The binder, a nanobody, covers a largely helical surface on a DUF1127 domain-containing protein from Alphaproteobacteria, where leucines, methionines and a valine lie beside acidic side chains.

Target sequence: MTVRTETFFAGTSLGERIASFRAELAVKAAKRRVYNQTLSELQSLSSRDLNDLGMSRSMIKSVAYEAAYGK

Starting binder: QVQLQESGGGLVQPGGSLRLSCAASGRTGSVINMSWFRQAPGKEREFVAVAFALSGFTFYADSVQGRFTVSRDDAKNTVYLQMNSLKPEDTAVYYCAILVRDSSGNNYRYWGQGTQVTVSS

Predicted complex (target, then binder):
């Protein structure tokens, strides 16, 4: 007697693998938007405004990168 | 034409917590960021934390990183400072500030009156 063992292990179907890949792409896109938006906001500040926050203009790319990617 | 009102200061023991609030009222225009500064007796005012309105980006002074959390309620134009693991060196008057941009593209900074935080046994 054959139980339907043709069933696939959950969580690894082709459709789930495609959905996981699309979710990874969405996460990457969201992080890039955070980077660009944060950088744009910091770029719009005067050097005096940045210095008031303890930043120099040379720091703003690394600060925006850390905001978006955690480093 | 922007008014800031801080609240939440007080006396607390070392290791304790306080939450500061700062509400902005009046014609704010486009808010760029809201921030916290502090000034201890005999010292210059120093930056503590900032929250940016559009991106939600936050940034902290090294001396408070990991202990303080700044957050903002967009609907109320209110910024908060959650202060945990307080130390005697955190004793200061805490000032709220807001940076706004008018329709001509000019930036303006407004300051609150300050709220005293005292960390002592």
């Amino acid at each position: 007697m054959t139980v339907r063992t043709e069933t696939f292990f959950a969580g690894t179907s082709l459709g789930e693998r495609i959905a996981s890949f699309r979710a990874e792409l969405a996460v990457k896109a969201a992080k890039r938007r955070v980077y660009n938006q944060t950088l744009s906001e910091l770029q719009s500040l005067s050097s005096r405004d940045l210095n008031d926050l303890g930043m120099s203009r040379s720091m703003i790319k690394s600060v925006a990168y850390e905001a978006a990617y955690g480093k | 034409q922007v008014q800031l009102q801080e609240s939440g200061g007080g006396l607390v023991q070392p290791g304790g917590s306080l939450r500061l609030s700062c509400a902005a009222s009046g014609r704010t225009g486009s808010v760029i960021n809201m921030s916290w500064f502090r000034q201890a007796p005999g010292k210059e005012r120093e930056f503590v934390a900032v929250a940016f309105a559009l991106s939600g980006f936050t940034f902290y002074a090294d001396s408070v990183q990991g202990r303080f959390t700044v957050s903002r309620d967009d609907a109320k134009n209110t910024v908060y400072l959650q202060m945990n693991s307080l130390k005697p060196e955190d004793t200061a008057v805490y000032y709220c500030a807001i940076l706004v941009r008018d329709s001509s593209g000019n930036n303006y900074r407004y300051w609150g009156q300050g709220t005293q935080v005292t960390v002592s046994s």

Numbering runs sequentially along each chain, without an antibody numbering scheme. The structures and binding effects described here, however plausible, are computed rather than measured.

Initially, the binder's CDR2 lies against target Q37, T38, E41 and neighboring nonpolar residues, its framework touches target D52 and L53, and its CDR3 reaches target D49. Every edit is to the binder and is made on the working design, the best so far.

## Trial 1

The predicted effect of N33S, L54K, S55G and R109S on target engagement is a large reduction. Previously, binder L54 and S55 pack against target Q37 and hydrogen-bond to E41, while binder R109 forms a salt bridge with target D49. The edits remove a hydroxyl and that bridging charge, but the variant cannot be placed reliably, and no single cause is identifiable.

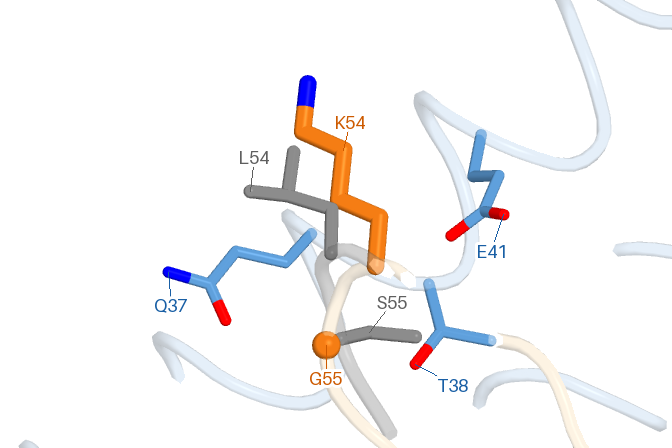
L54K and S55G near target Q37, T38 and E41, with old side chains gray, new ones orange and target residues blue. Each close-up shows one of several predicted models, with close polar atoms joined by dashes; only those that persist from model to model count as bonds in the text.

## Trial 2

Introducing N33Y, L54Y, F57L and L99K raises predicted affinity, and all four are carried forward. In CDR1, Y33 packs against target L53, which asparagine only grazed. In CDR2, Y54 preserves the contacts with target Q37 and E41, and L57 trades target A67 for L42. In CDR3, K99 replaces nonpolar contact with a salt bridge to target D49, which binder N107 and R109 release. Burying a leucine and pairing a charge both seem suitable, although this trial cannot divide the credit.

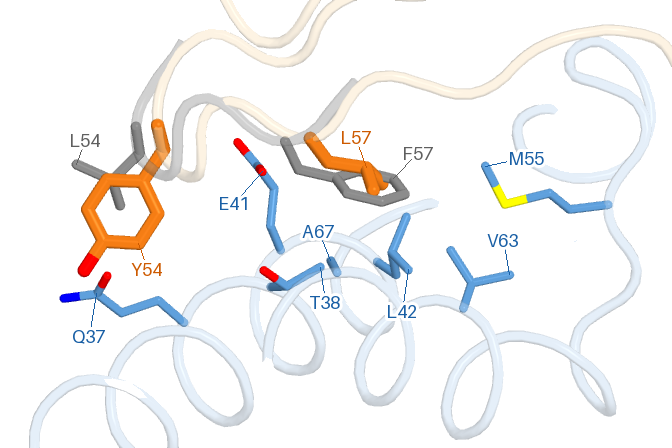
F57L and L54Y beside target Q37, T38, E41, L42, V63 and A67.

## Trial 3

Should Y33N be adopted, the target is expected to be held much more weakly, so tyrosine stays. Asparagine gives up the packing on target L53 and only brushes L45, while binder L57 slips off target L42 and V63. This isolated reversal suggests that the ring supports the nonpolar interface.

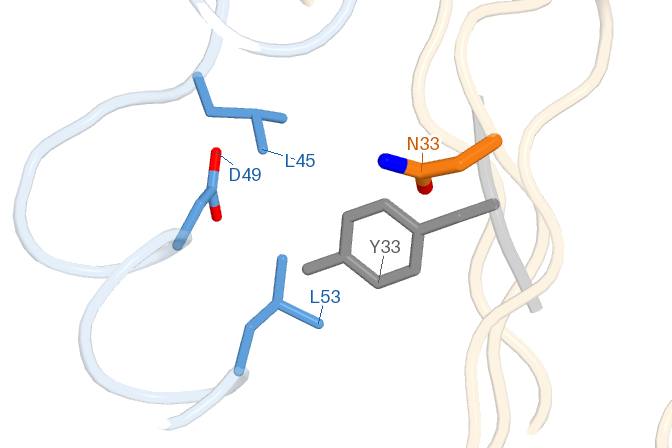
Y33N with target L45, D49 and L53.

## Trial 4

Against the working design, I32L is predicted to give a better binder, and it is kept. This CDR1 residue marginally touches target E41 and L45 before the edit, and only E41 afterward. The contacts do not explain the gain.

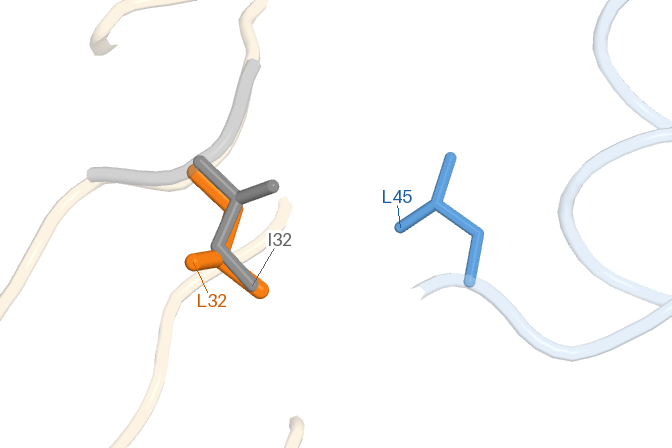
I32L near target L45.

## Trial 5

Modelled target engagement falls sharply with K99G. The salt bridge to target D49 disappears, and glycine makes no lasting contact. Lost charge pairing is the likely cause, although added CDR3 flexibility may contribute.

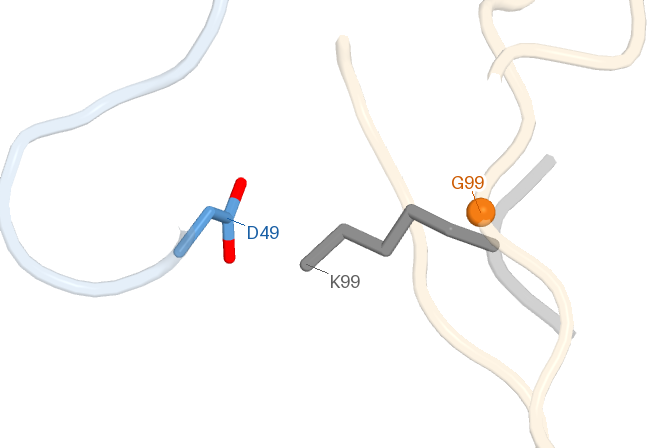
K99G opposite target D49.

## Trial 6

Introducing S35Y, F52L, L57F and F59L greatly lowers predicted affinity. Binder F52 had rested on target E41, L42, L45, L53 and M55, with binder L57 and F59 sharing target V63. Shrinking both rings while enlarging positions 35 and 57 may spoil the fit, but no dependable complex emerges to show how.

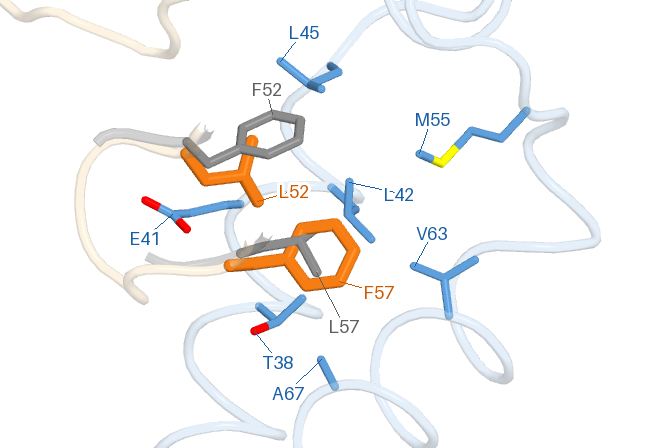
F52L and L57F among target T38, E41, L42, L45, M55, V63 and A67.

## Trial 7

With F52Y, Y54R, L57I and R101E, the target is expected to be held far more weakly. Binder R101 has no stable contact to lose, whereas the other edits alter CDR2 packing, including adding a hydroxyl where binder F52 meets the target's leucines. That could be costly, but the variant's placement is uncertain and the edits are inseparable.

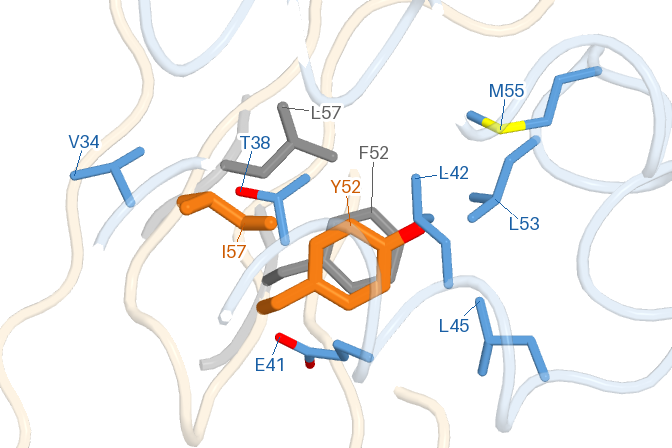
F52Y and L57I with target T38, E41, L42, L45, L53 and M55.

## Trial 8

F59L is predicted to leave a poorer binder than the working design. Leucine retains target V63 but loses target M55, which also parts from binder F52. The larger ring apparently helps hold this nonpolar cluster together.

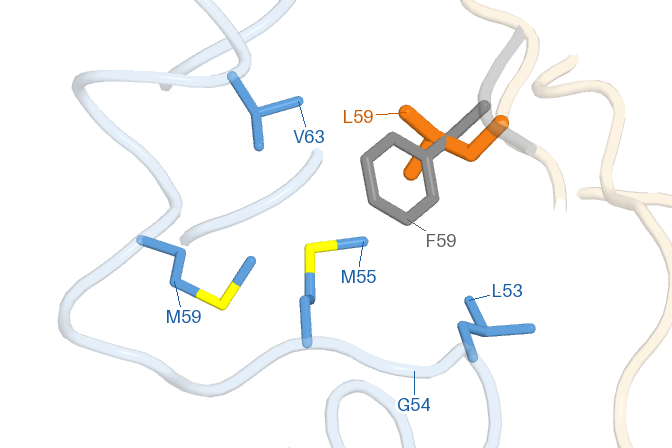
F59L beside target M55, M59 and V63.

## Trial 9

The computed effect of Y33N, S35Q, F52R and S55E on engagement is strongly negative, and no credible binding position remains. Binder Y33 and F52, which covered target L45 and L53, become polar or charged. Binder S55, a hydrogen-bond partner of target E41, becomes an acid that could repel it. Y33N is already unfavorable alone, so the others' contributions are unresolved.

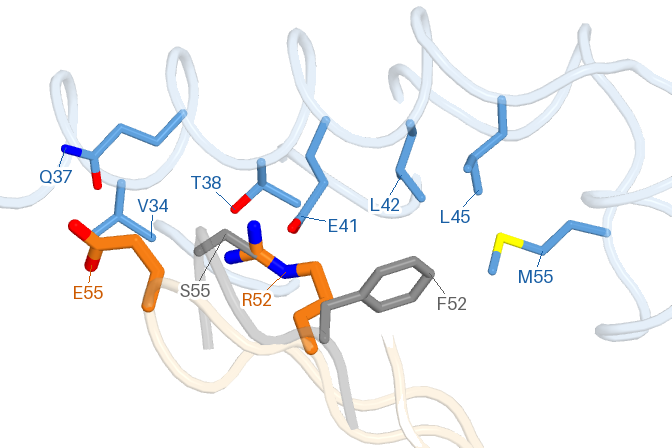
F52R and S55E, laid onto the earlier design's pose, near target Q37, T38, E41, L42 and L45.

## Trial 10

Introducing V50W, Y54Q, S55Y and K99N lowers predicted affinity substantially. Bulky rings replace small residues that sat against target L53 and E41, a ring that packed on target Q37 goes, and so does the charge facing target D49. Crowding and lost pairing are plausible, though the model offers no trustworthy arrangement to confirm either.

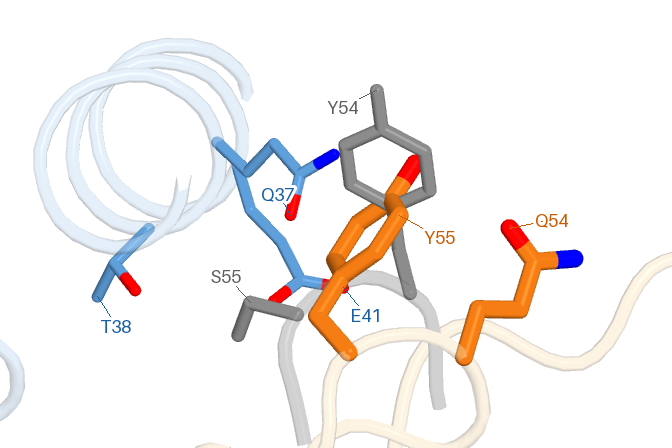
S55Y and Y54Q, laid onto the earlier design's pose, with target Q37, T38 and E41.

## Trial 11

Should S35N be adopted, the predicted hold on the target becomes much weaker, with no well-defined complex. Binder S35, in CDR1, makes only glancing contact with target L53, which does not explain so large an effect. There may be little room here, consistent with the earlier tyrosine and glutamine variants.

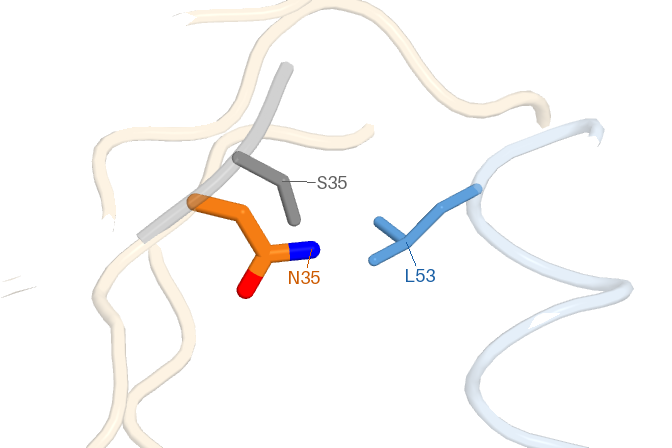
S35N near target L53.

## Trial 12

R109E is predicted to improve the binder and joins the working design. In CDR3, R109 by now forms a salt bridge with target D52, whereas glutamate has no persistent target contact. The contacts do not account for the improvement, but that bridge appears dispensable.

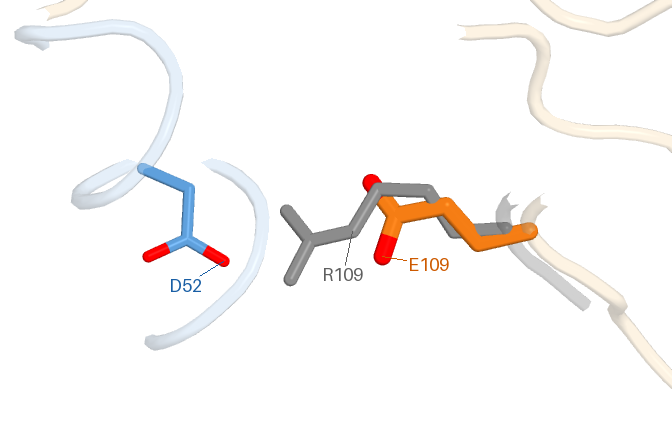
R109E with target D52.

## Trial 13

Predicted engagement with F59Y is comparable to that of the working design, which keeps phenylalanine. Tyrosine still packs against target M55 and V63, though no longer target M59. Preserving the ring seems sufficient, with no evident benefit from the hydroxyl.

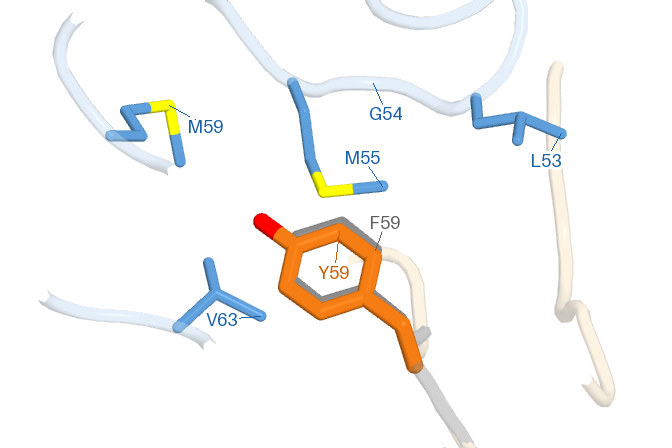
F59Y beside target M55, M59 and V63.

## Trial 14

Introducing V50P, Y54V, L57I and F59N markedly lowers computed affinity. The binder shifts: P50 scarcely reaches target L53, V54 loses target Q37, I57 leaves target T38 and L42, and F52 leaves target E41 and L42. Binder N59 now hydrogen-bonds to the backbone of target L53 and G54, and binder Y33 to target D49 and D52. These polar contacts apparently cannot replace the lost packing.

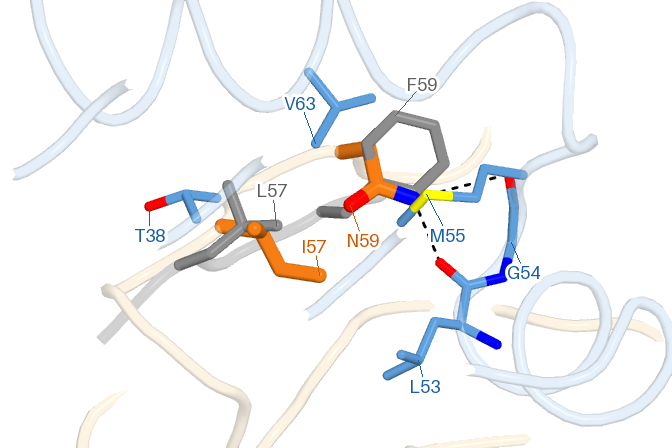
F59N and L57I, with the old binder laid onto the new pose, near target T38, L53, G54, M55 and V63.

## Trial 15

With Y33W, F52L, A53S and F59W, the target is expected to be held more weakly. Binder W59 preserves its predecessor's contacts, and S53 gains a backbone hydrogen bond with target E41. However, binder W33 loses target L45, L52 loses target L45, L53 and M55, and E109 approaches the like charges of target D49 and D52. Reduced packing and repulsion may both contribute.

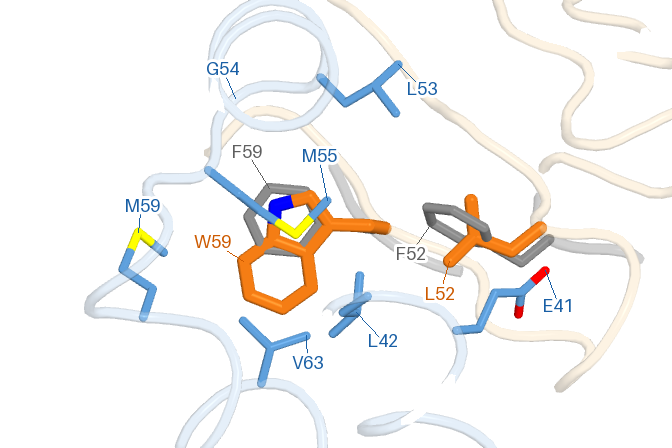
F59W and F52L with target E41, L42, L53, M55, M59 and V63.

## Trial 16

V50K is predicted to make the binder poorer. Lysine keeps this CDR2 position's contact with target L53, reaches L45 and forms a salt bridge with D49. Meanwhile, binder Y33 loses target L53, F52 loses target M55, and L57 loses target T38. The long, charged side chain seems to disrupt more than it adds.

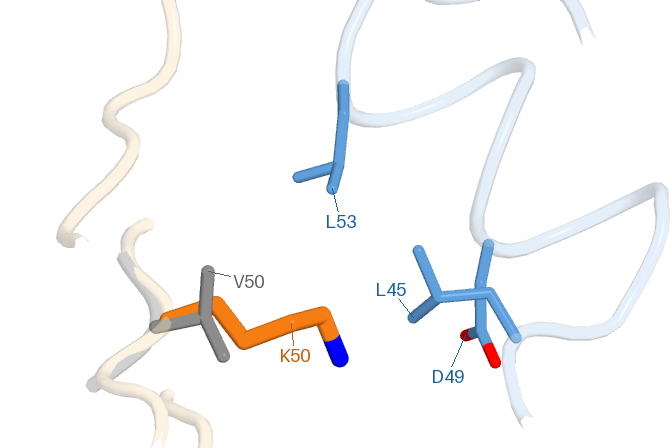
V50K, with the old binder laid onto the new pose, near target L45, D49 and L53.

## Trial 17

The modelled effect of L57N on engagement is a large reduction. Asparagine hydrogen-bonds to target T38 but abandons L42 and V63, and binder F52, S55 and F59 also lose packing. This site probably needs a nonpolar side chain.

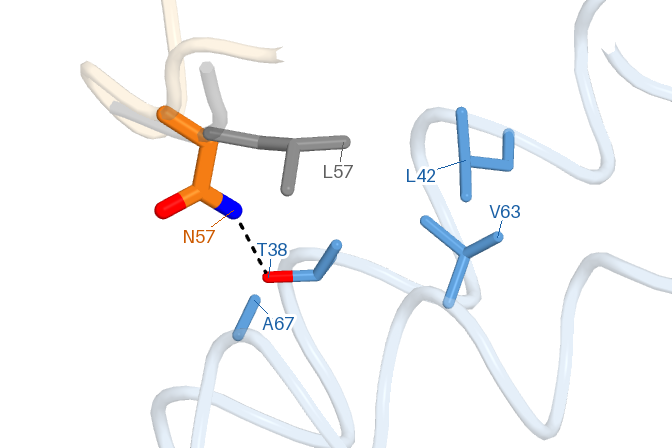
L57N among target T38, L42, V63 and A67.

## The final design

The best design overall comes from trial 12 and carries I32L, N33Y, L54Y, F57L, L99K and R109E. It is predicted to bind far better than the start, with a confidently modelled interface.

Final binder: QVQLQESGGGLVQPGGSLRLSCAASGRTGSVLYMSWFRQAPGKEREFVAVAFAYSGLTFYADSVQGRFTVSRDDAKNTVYLQMNSLKPEDTAVYYCAIKVRDSSGNNYEYWGQGTQVTVSS

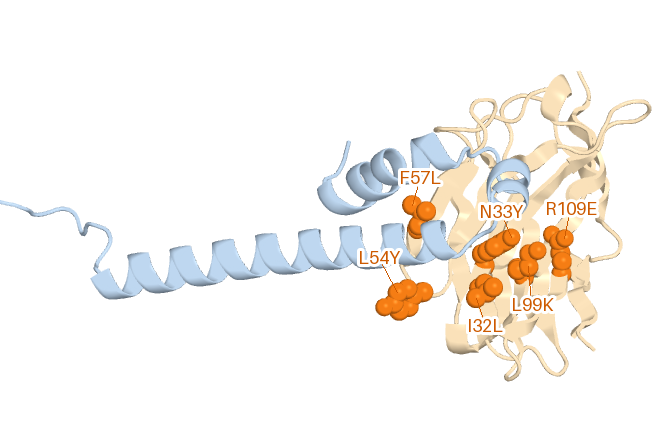
The whole final complex, with the target pale blue, the binder pale orange and side chains that differ from the start as orange spheres.

## What the predictions favor

The predictions favor continuous nonpolar coverage of target L42, L45, L53, M55, M59 and V63. On the binder, this means aromatic Y33 and F52, compact V50 beside framework F47, leucine at 57, and phenylalanine or tyrosine at 59. Support for F52 rests on its broad contacts and on combined edits only.

Around that patch, binder Y54 and S55 pack along the target helix and hydrogen-bond to its E41, while the positive charge of binder K99 pairs with target D49. Binder L32 and E109 are also favored, for reasons the contacts leave open.

The predictions disfavor enlarging binder S35, shrinking the rings at 33 and 59, removing the lysine at 99, and placing charge at 50 or an amide at 57. On this surface, a new hydrogen bond or salt bridge is not expected to repay lost nonpolar packing.